User: My target is the UPF0122 protein SAMEA4364220_00652 from Negativicutes, or possibly one domain of it.

Target sequence: MLEKFLHMSALFDFYGPLLTDKQNRCLQMHLFEDFSLSEISAELGISRQAVYDMLKRSEQLMQQYEDKLGLAARSIKEKKELSSILNDLTQIEQEIHDDRLNNIIERISVLTSDSKEA

Starting 83-residue minibinder: SNYLSGLTEEEKEEEADKVVKRQNEKDVKFQQLEAAAERVAKKVIKDPKEQEKAVKKVKELLSKVKEKRAKEIKEKLMAFLAQ

Predicted starting complex, target first:
């Protein structure tokens, strides 16, 4: 599914460096170069089944890292808040509300806070 | 069970820095937020001194968000790689 593909891409951004070179190249071709399993198989010189197994194991390994580190989840949460702030700034620009600008500054300030759960 | 586990401390930090750089490069929201804050400040704040002060504050806070992101990524990755 698209959602699973996007999730795997987010994991790769953080955890790709923690994979073997072959796993990394396999994921790069799959996620960003739109290679089919057959095309990856030809490029890496391994069977299509080995490509499928490698992608599956790589995803499982990256998920194990995410379970321990939570870097992708943190990144997603931060990007959602920044996107919300940007949308609100765009709305303020159209409506001219001084109080909303101060509110935006406070929301960004919360993102700089240590040790607090939202 | 990955090639990073055999790296020196400096090499591990270099890999963590690459992750931070990639995250910063893929997230254009900071530039858009700074630009939007500047446009909004020009519309809602009459005093040019106060206008510049508000924009500067937003830029400082966004820089701190980037610093916190980088610190957290590096600390977690470095601690994980030390196991």
């Amino acid at each position: 599914m698209l959602e699973k593909f996007l999730h795997m891409s987010a994991l790769f951004d953080f955890y790709g460096p923690l994979l073997t070179d072959k796993q990394n190249r396999c994921l790069q071709m799959h996620l960003f170069e739109d290679f089919s399993l057959s095309e990856i198989s030809a490029e890496l010189g391994i069977s299509r089944q080995a490509v499928y197994d490698m992608l599956k194991r790589s995803e499982q390994l990256m998920q194990q890292y995410e379970d321990k580190l939570g870097l992708a989840a943190r990144s997603i949460k931060e990007k959602k808040e920044l996107s919300s702030i940007l949308n609100d700034l765009t709305q303020i620009e159209q409506e001219i509300h001084d109080d909303r600008l101060n509110n935006i500054i406070e929301r960004i300030s919360v993102l700089t806070s240590d040790s607090k759960e939202a | 069970s990955n090639y990073l586990s055999g790296l020196t401390e400096e090499e591990k930090e270099e890999e963590a820095d690459k992750v931070v750089k990639r995250q910063n490069e893929k997230d254009v929201k900071f530039q858009q937020l700074e630009a939007a804050a500047e446009r909004v400040a020009k519309k809602v704040i009459k005093d040019p001194k106060e206008q510049e002060k508000a924009v500067k504050k937003v830029k400082e806070l966004l820089s701190k968000v980037k610093e916190k992101r980088a610190k957290e990524i590096k600390e977690k990755l470095m601690a994980f790689l030390a196991q």

How does this design sit?

Reply: All structures and outcomes here are computed, and none is measured. Binder helices 1 and 2 lie against target D13, F14, P17 and L18. Helix 3 follows the target's hydrophobic stripe from L82 to I96. Helix 4 runs along target I105, I108 and L111, forms salt bridges with E78 and R74, and ends against Y65 and L69.

User: What does L4I do in binder helix 1?

Reply: It is computed to be neutral, so the starting design remains the parent. Leucine rests on target L18, and isoleucine keeps that contact while adding Y65, without apparent benefit.

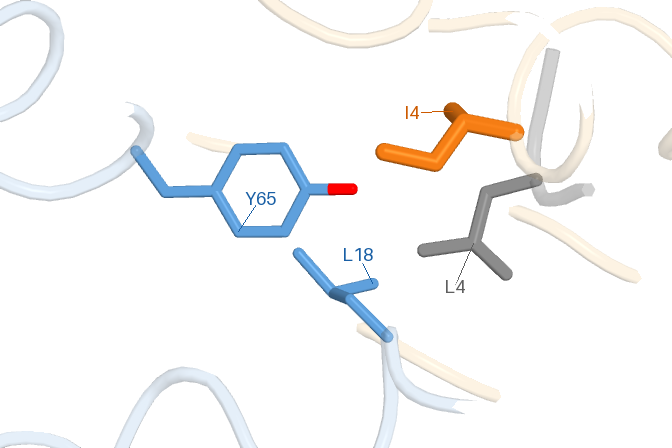
L4I beside target L18 and Y65, with the old binder overlaid on the new pose, the old side chain gray, the new one orange and target residues blue. These views use one predicted model apiece and draw its polar contacts as dashes; some don't hold up in repeat predictions, and the text doesn't count them.

User: And L4S?

Reply: Predicted binding is again about the same, and leucine stays. The small, polar serine loses target L18 and finds no lasting partner, suggesting that this contact contributes little.

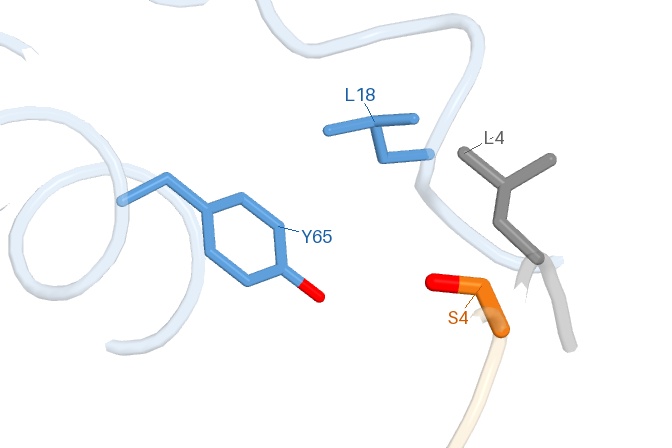
L4S near target L18 and Y65, with the old binder overlaid on the new pose.

User: How does Q32M+I73F fare?

Reply: This mutant is expected to be a weaker binder and is dropped. In the parent, Q32 in helix 3 meets target L86, and I73 in helix 4 meets target F14. The mutant cannot be placed reliably. The bulkier ring might crowd the interface, but neither substitution can be blamed separately.

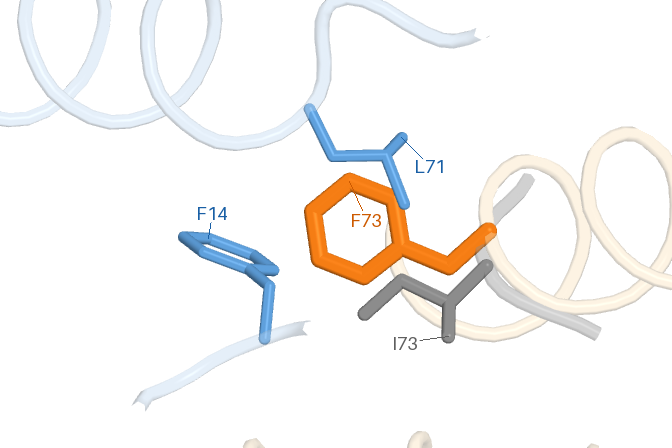
I73F with target F14 and L71.

User: What about R69K in helix 4?

Reply: Little change is predicted, so arginine is retained. Its salt bridge to target E78 gives way to a lysine that only grazes target S75 and E78. Keeping a positive charge near that acid may be enough.

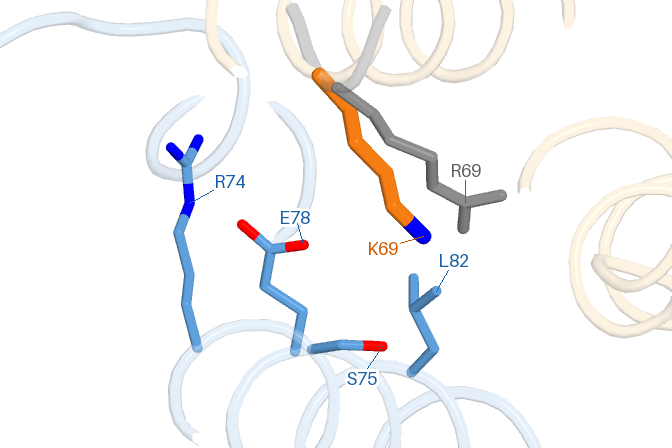
R69K among target R74, S75, E78 and L82.

User: What happens with A54W, also in helix 4?

Reply: The substitution is computed to be favorable, and this mutant becomes the parent. Alanine has no stable contact, whereas tryptophan lies against target L101, I104 and I105 and hydrogen bonds to the L101 backbone. Its large ring probably covers hydrophobic surface that a methyl group cannot reach. Nearby, binder I45 gains target L101, and binder K57 replaces V58 against target I105.

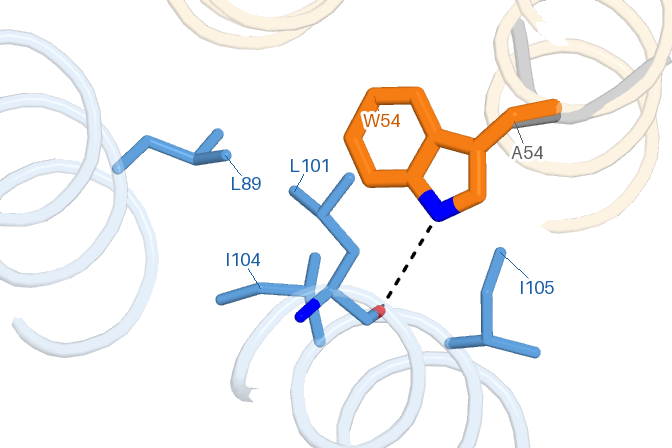
A54W with target L89, L101, I104 and I105.

User: Does E72Q, farther along that helix, matter?

Reply: It is expected to bind about as well as the parent, which keeps E72. Glutamate forms a salt bridge with target R74, while uncharged glutamine only brushes it. That charge pair therefore seems dispensable.

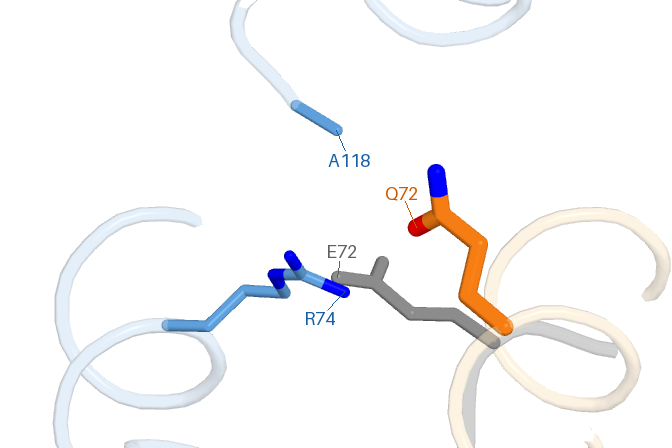
E72Q with target R74 and A118.

User: What comes of K29L+F30M in helix 3?

Reply: The pair is expected to give a stronger binder and is carried forward alongside W54. Binder K29 touches target S83, while leucine reaches K79, L82 and S83. At binder position 30, methionine keeps phenylalanine's contact with target L82. Leucine may better suit this largely nonpolar stretch, but the substitutions arrive together, so neither earns the credit alone.

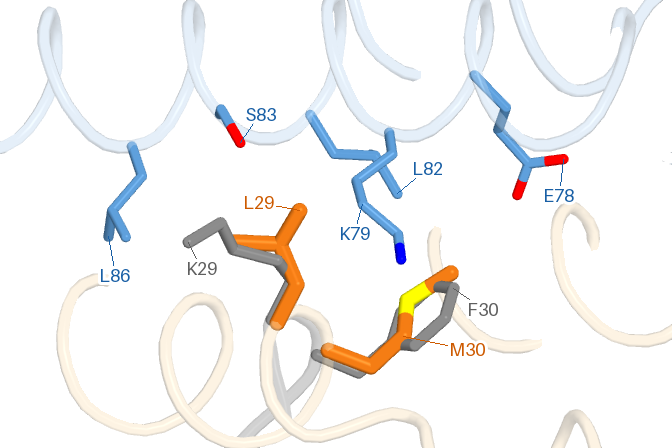
K29L+F30M with target E78, K79, L82, S83 and L86.

User: And E15Y+Q23I in helix 2?

Reply: Together they are computed to be neutral, leaving the parent as it is. Tyrosine settles on target P17, which glutamate hardly reaches, and isoleucine adds target D13 to glutamine's contact with F14. Binder V19 loses target P17, however, so gains and losses may cancel.

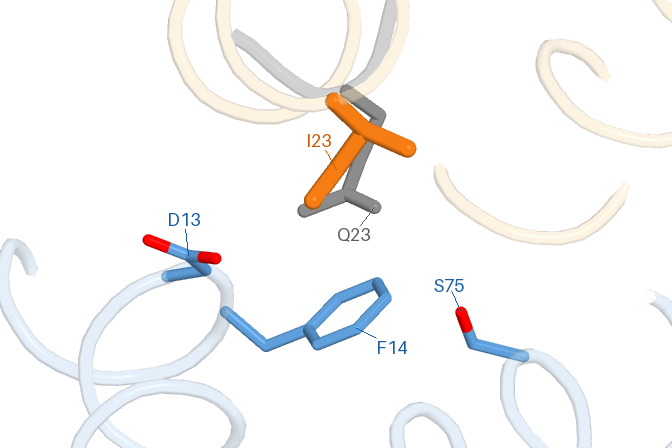
Q23I with target D13, F14 and S75.

User: What does Q23G do?

Reply: Predicted binding hardly moves, and Q23 stays. Glycine gives up most of the contact with target F14, which binder I73 also loses. The side chain at position 23 appears to carry little of the interface.

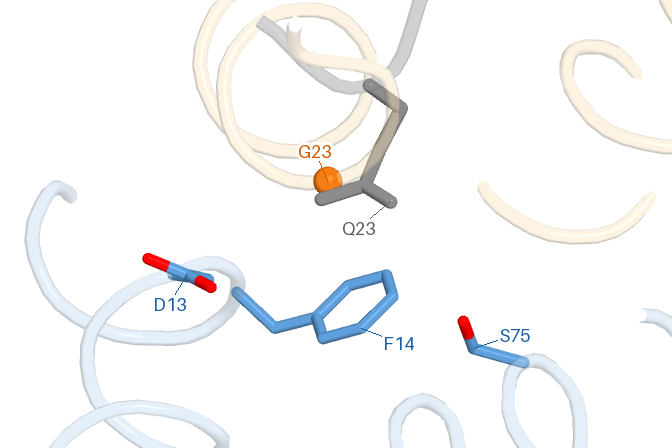
Q23G with target D13, F14 and S75.

User: How about L33R+F80L?

Reply: This combination is computed to be strongly unfavorable and is discarded. In the parent, L33 in helix 3 nestles among target L82, I85 and L86, while F80 in helix 4 covers target Y65, K68 and L69. The mutant has no dependable pose. Burying a charge among hydrophobic residues is a plausible cost, as is losing the aromatic ring, but their effects cannot be separated.

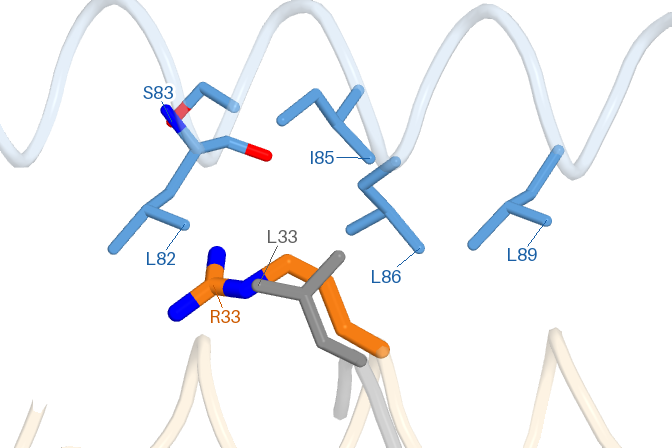
L33R with target L82, S83, I85, L86 and L89.

User: What is the result for R69S?

Reply: A much weaker binder is expected, so R69 stays. Arginine pairs with target E78, whereas the serine mutant's placement is uncertain. Since lysine is tolerated in an earlier parent, the likely problem is losing positive charge, reach or both.

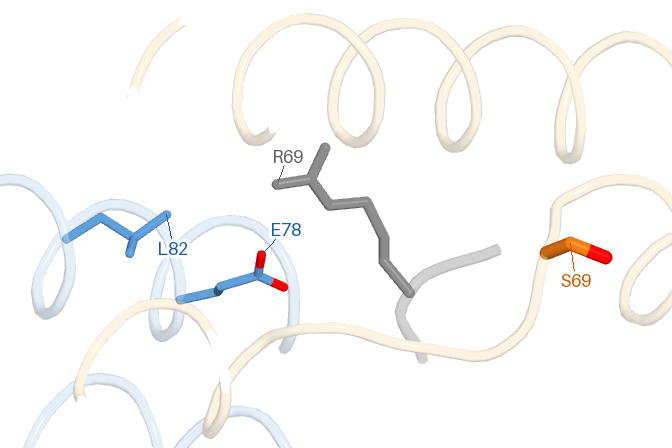
R69S overlaid on the earlier design's pose, with target E78 and L82.

User: And E15I in helix 2?

Reply: This one is computed to be favorable and joins the parent. Glutamate only skims target P17, but isoleucine sits against both P17 and L18. Binder Y3 also gains target L18, L19 and T20. A branched hydrophobic side chain seems to fit this patch. Simply removing the charge may not suffice, since E15Y is neutral, though that result includes Q23I.

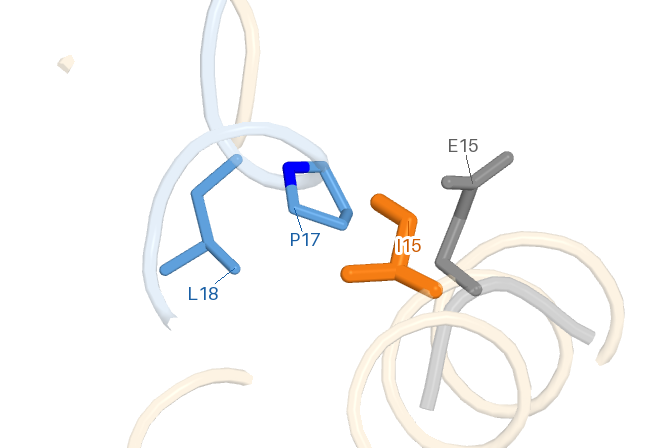
E15I with target P17 and L18.

User: What does R69P do?

Reply: It is computed to be highly unfavorable and is not kept. Arginine lies against target R74 and bridges to E78, while proline scarcely reaches either. Binder K26 also switches its salt bridge from target D13 to E78. As with serine, losing the long cationic side chain probably matters, and proline may additionally distort helix 4.

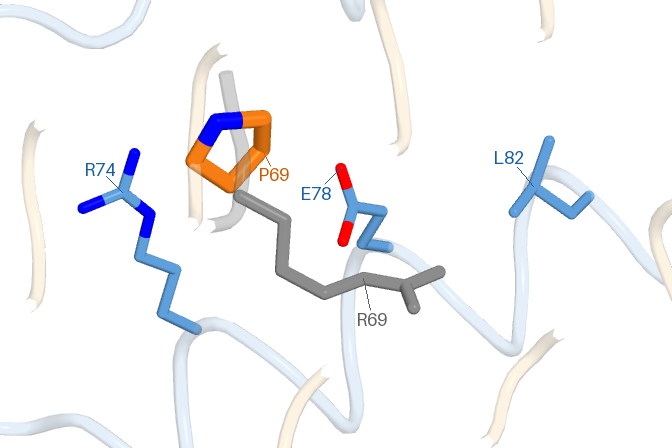
R69P with target R74, E78 and L82.

User: How does K18I in helix 2 compare?

Reply: No real difference is predicted, and the parent keeps lysine. Both side chains lean on target P17, so the extra hydrophobicity brings no new partner.

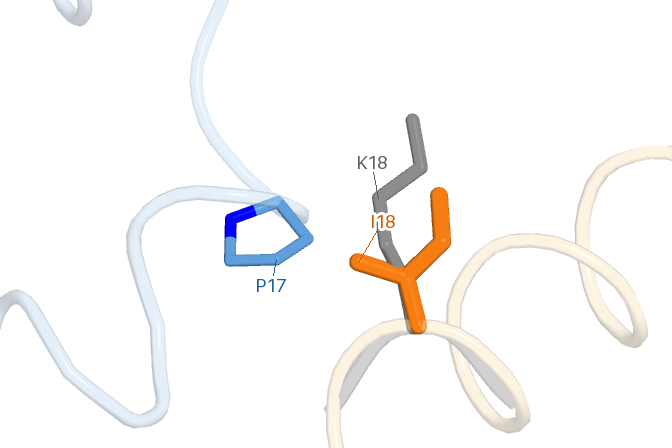
K18I with target P17.

User: What about Q23L+L61A?

Reply: The mutant is expected to bind comparably and is not adopted. Leucine at binder position 23 keeps target F14 but loses glutamine's hydrogen bond to the target D13 backbone. In helix 4, alanine keeps target I108 and gives up I105. Neither lost contact looks essential, although one substitution could mask the other.

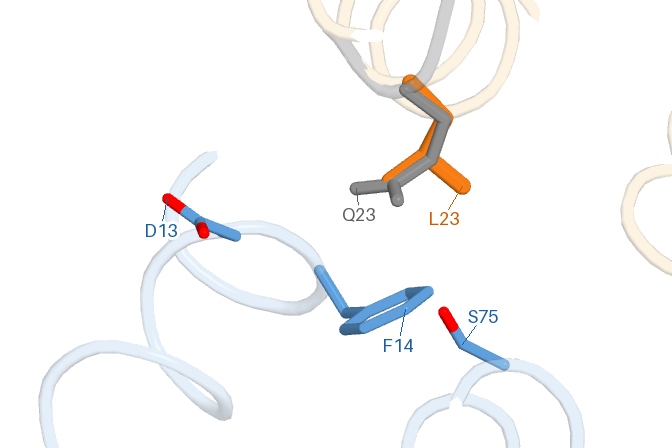
Q23L with target D13, F14 and S75.

User: And V44Y, at the end of helix 3?

Reply: Its computed effect is neutral, so valine remains. Valine touches target I96, D98 and L101. Tyrosine instead lies against target I92 and I96 and hydrogen bonds to the backbones of I92 and E95, while binder K43 loses target E93. This looks like an even trade.

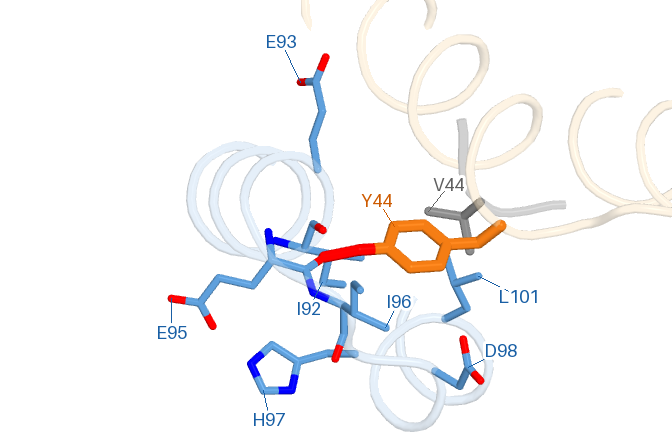
V44Y with target I92, E93, E95, I96, D98 and L101.

User: What happens with W54A?

Reply: The reversal is expected to make a weaker binder, so tryptophan stays. Alanine loses the contacts with target L101, I104 and I105, along with the backbone hydrogen bond. This supports the inference that the large ring still contributes in the current parent.

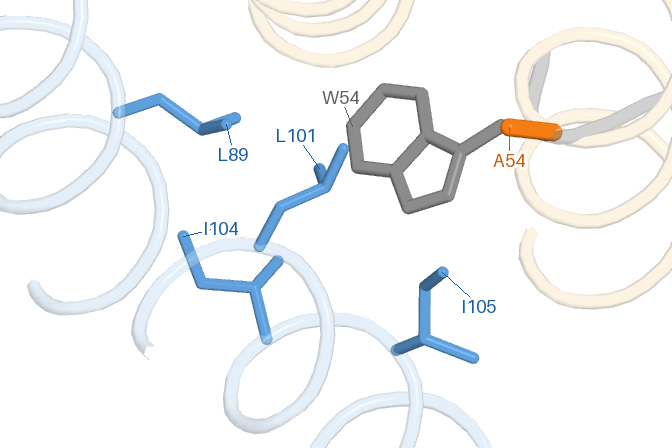
W54A with target L89, L101, I104 and I105.

User: Which design is best overall?

Reply: The one carrying E15I+K29L+F30M+A54W. It is expected to be a far stronger binder than the starting design, and its interface is predicted with confidence.

Its sequence: SNYLSGLTEEEKEEIADKVVKRQNEKDVLMQQLEAAAERVAKKVIKDPKEQEKWVKKVKELLSKVKEKRAKEIKEKLMAFLAQ

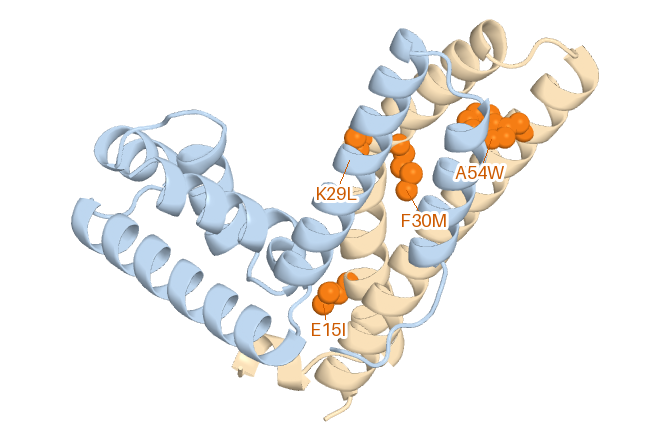
The whole final complex, with the target pale blue, the binder pale orange and the side chains of E15I+K29L+F30M+A54W as orange spheres.

User: What does this target want from a binder?

Reply: The predictions favor hydrophobic coverage of separate patches. That means tryptophan at binder position 54 against target L101, I104 and I105, isoleucine at 15 against target P17 and L18, and the binder's L29 and M30 together around target L82. They also favor a long, positively charged side chain at 69 near target E78, and retaining binder L33 and F80 on their largely nonpolar patches, although those two are only changed together.

Binder positions 4, 18, 23, 44, 61 and 72 tolerate the substitutions tried, and an added contact there does not by itself improve predicted binding. The predictions argue against serine or proline at 69, alanine at 54, and the combinations L33R+F80L and Q32M+I73F.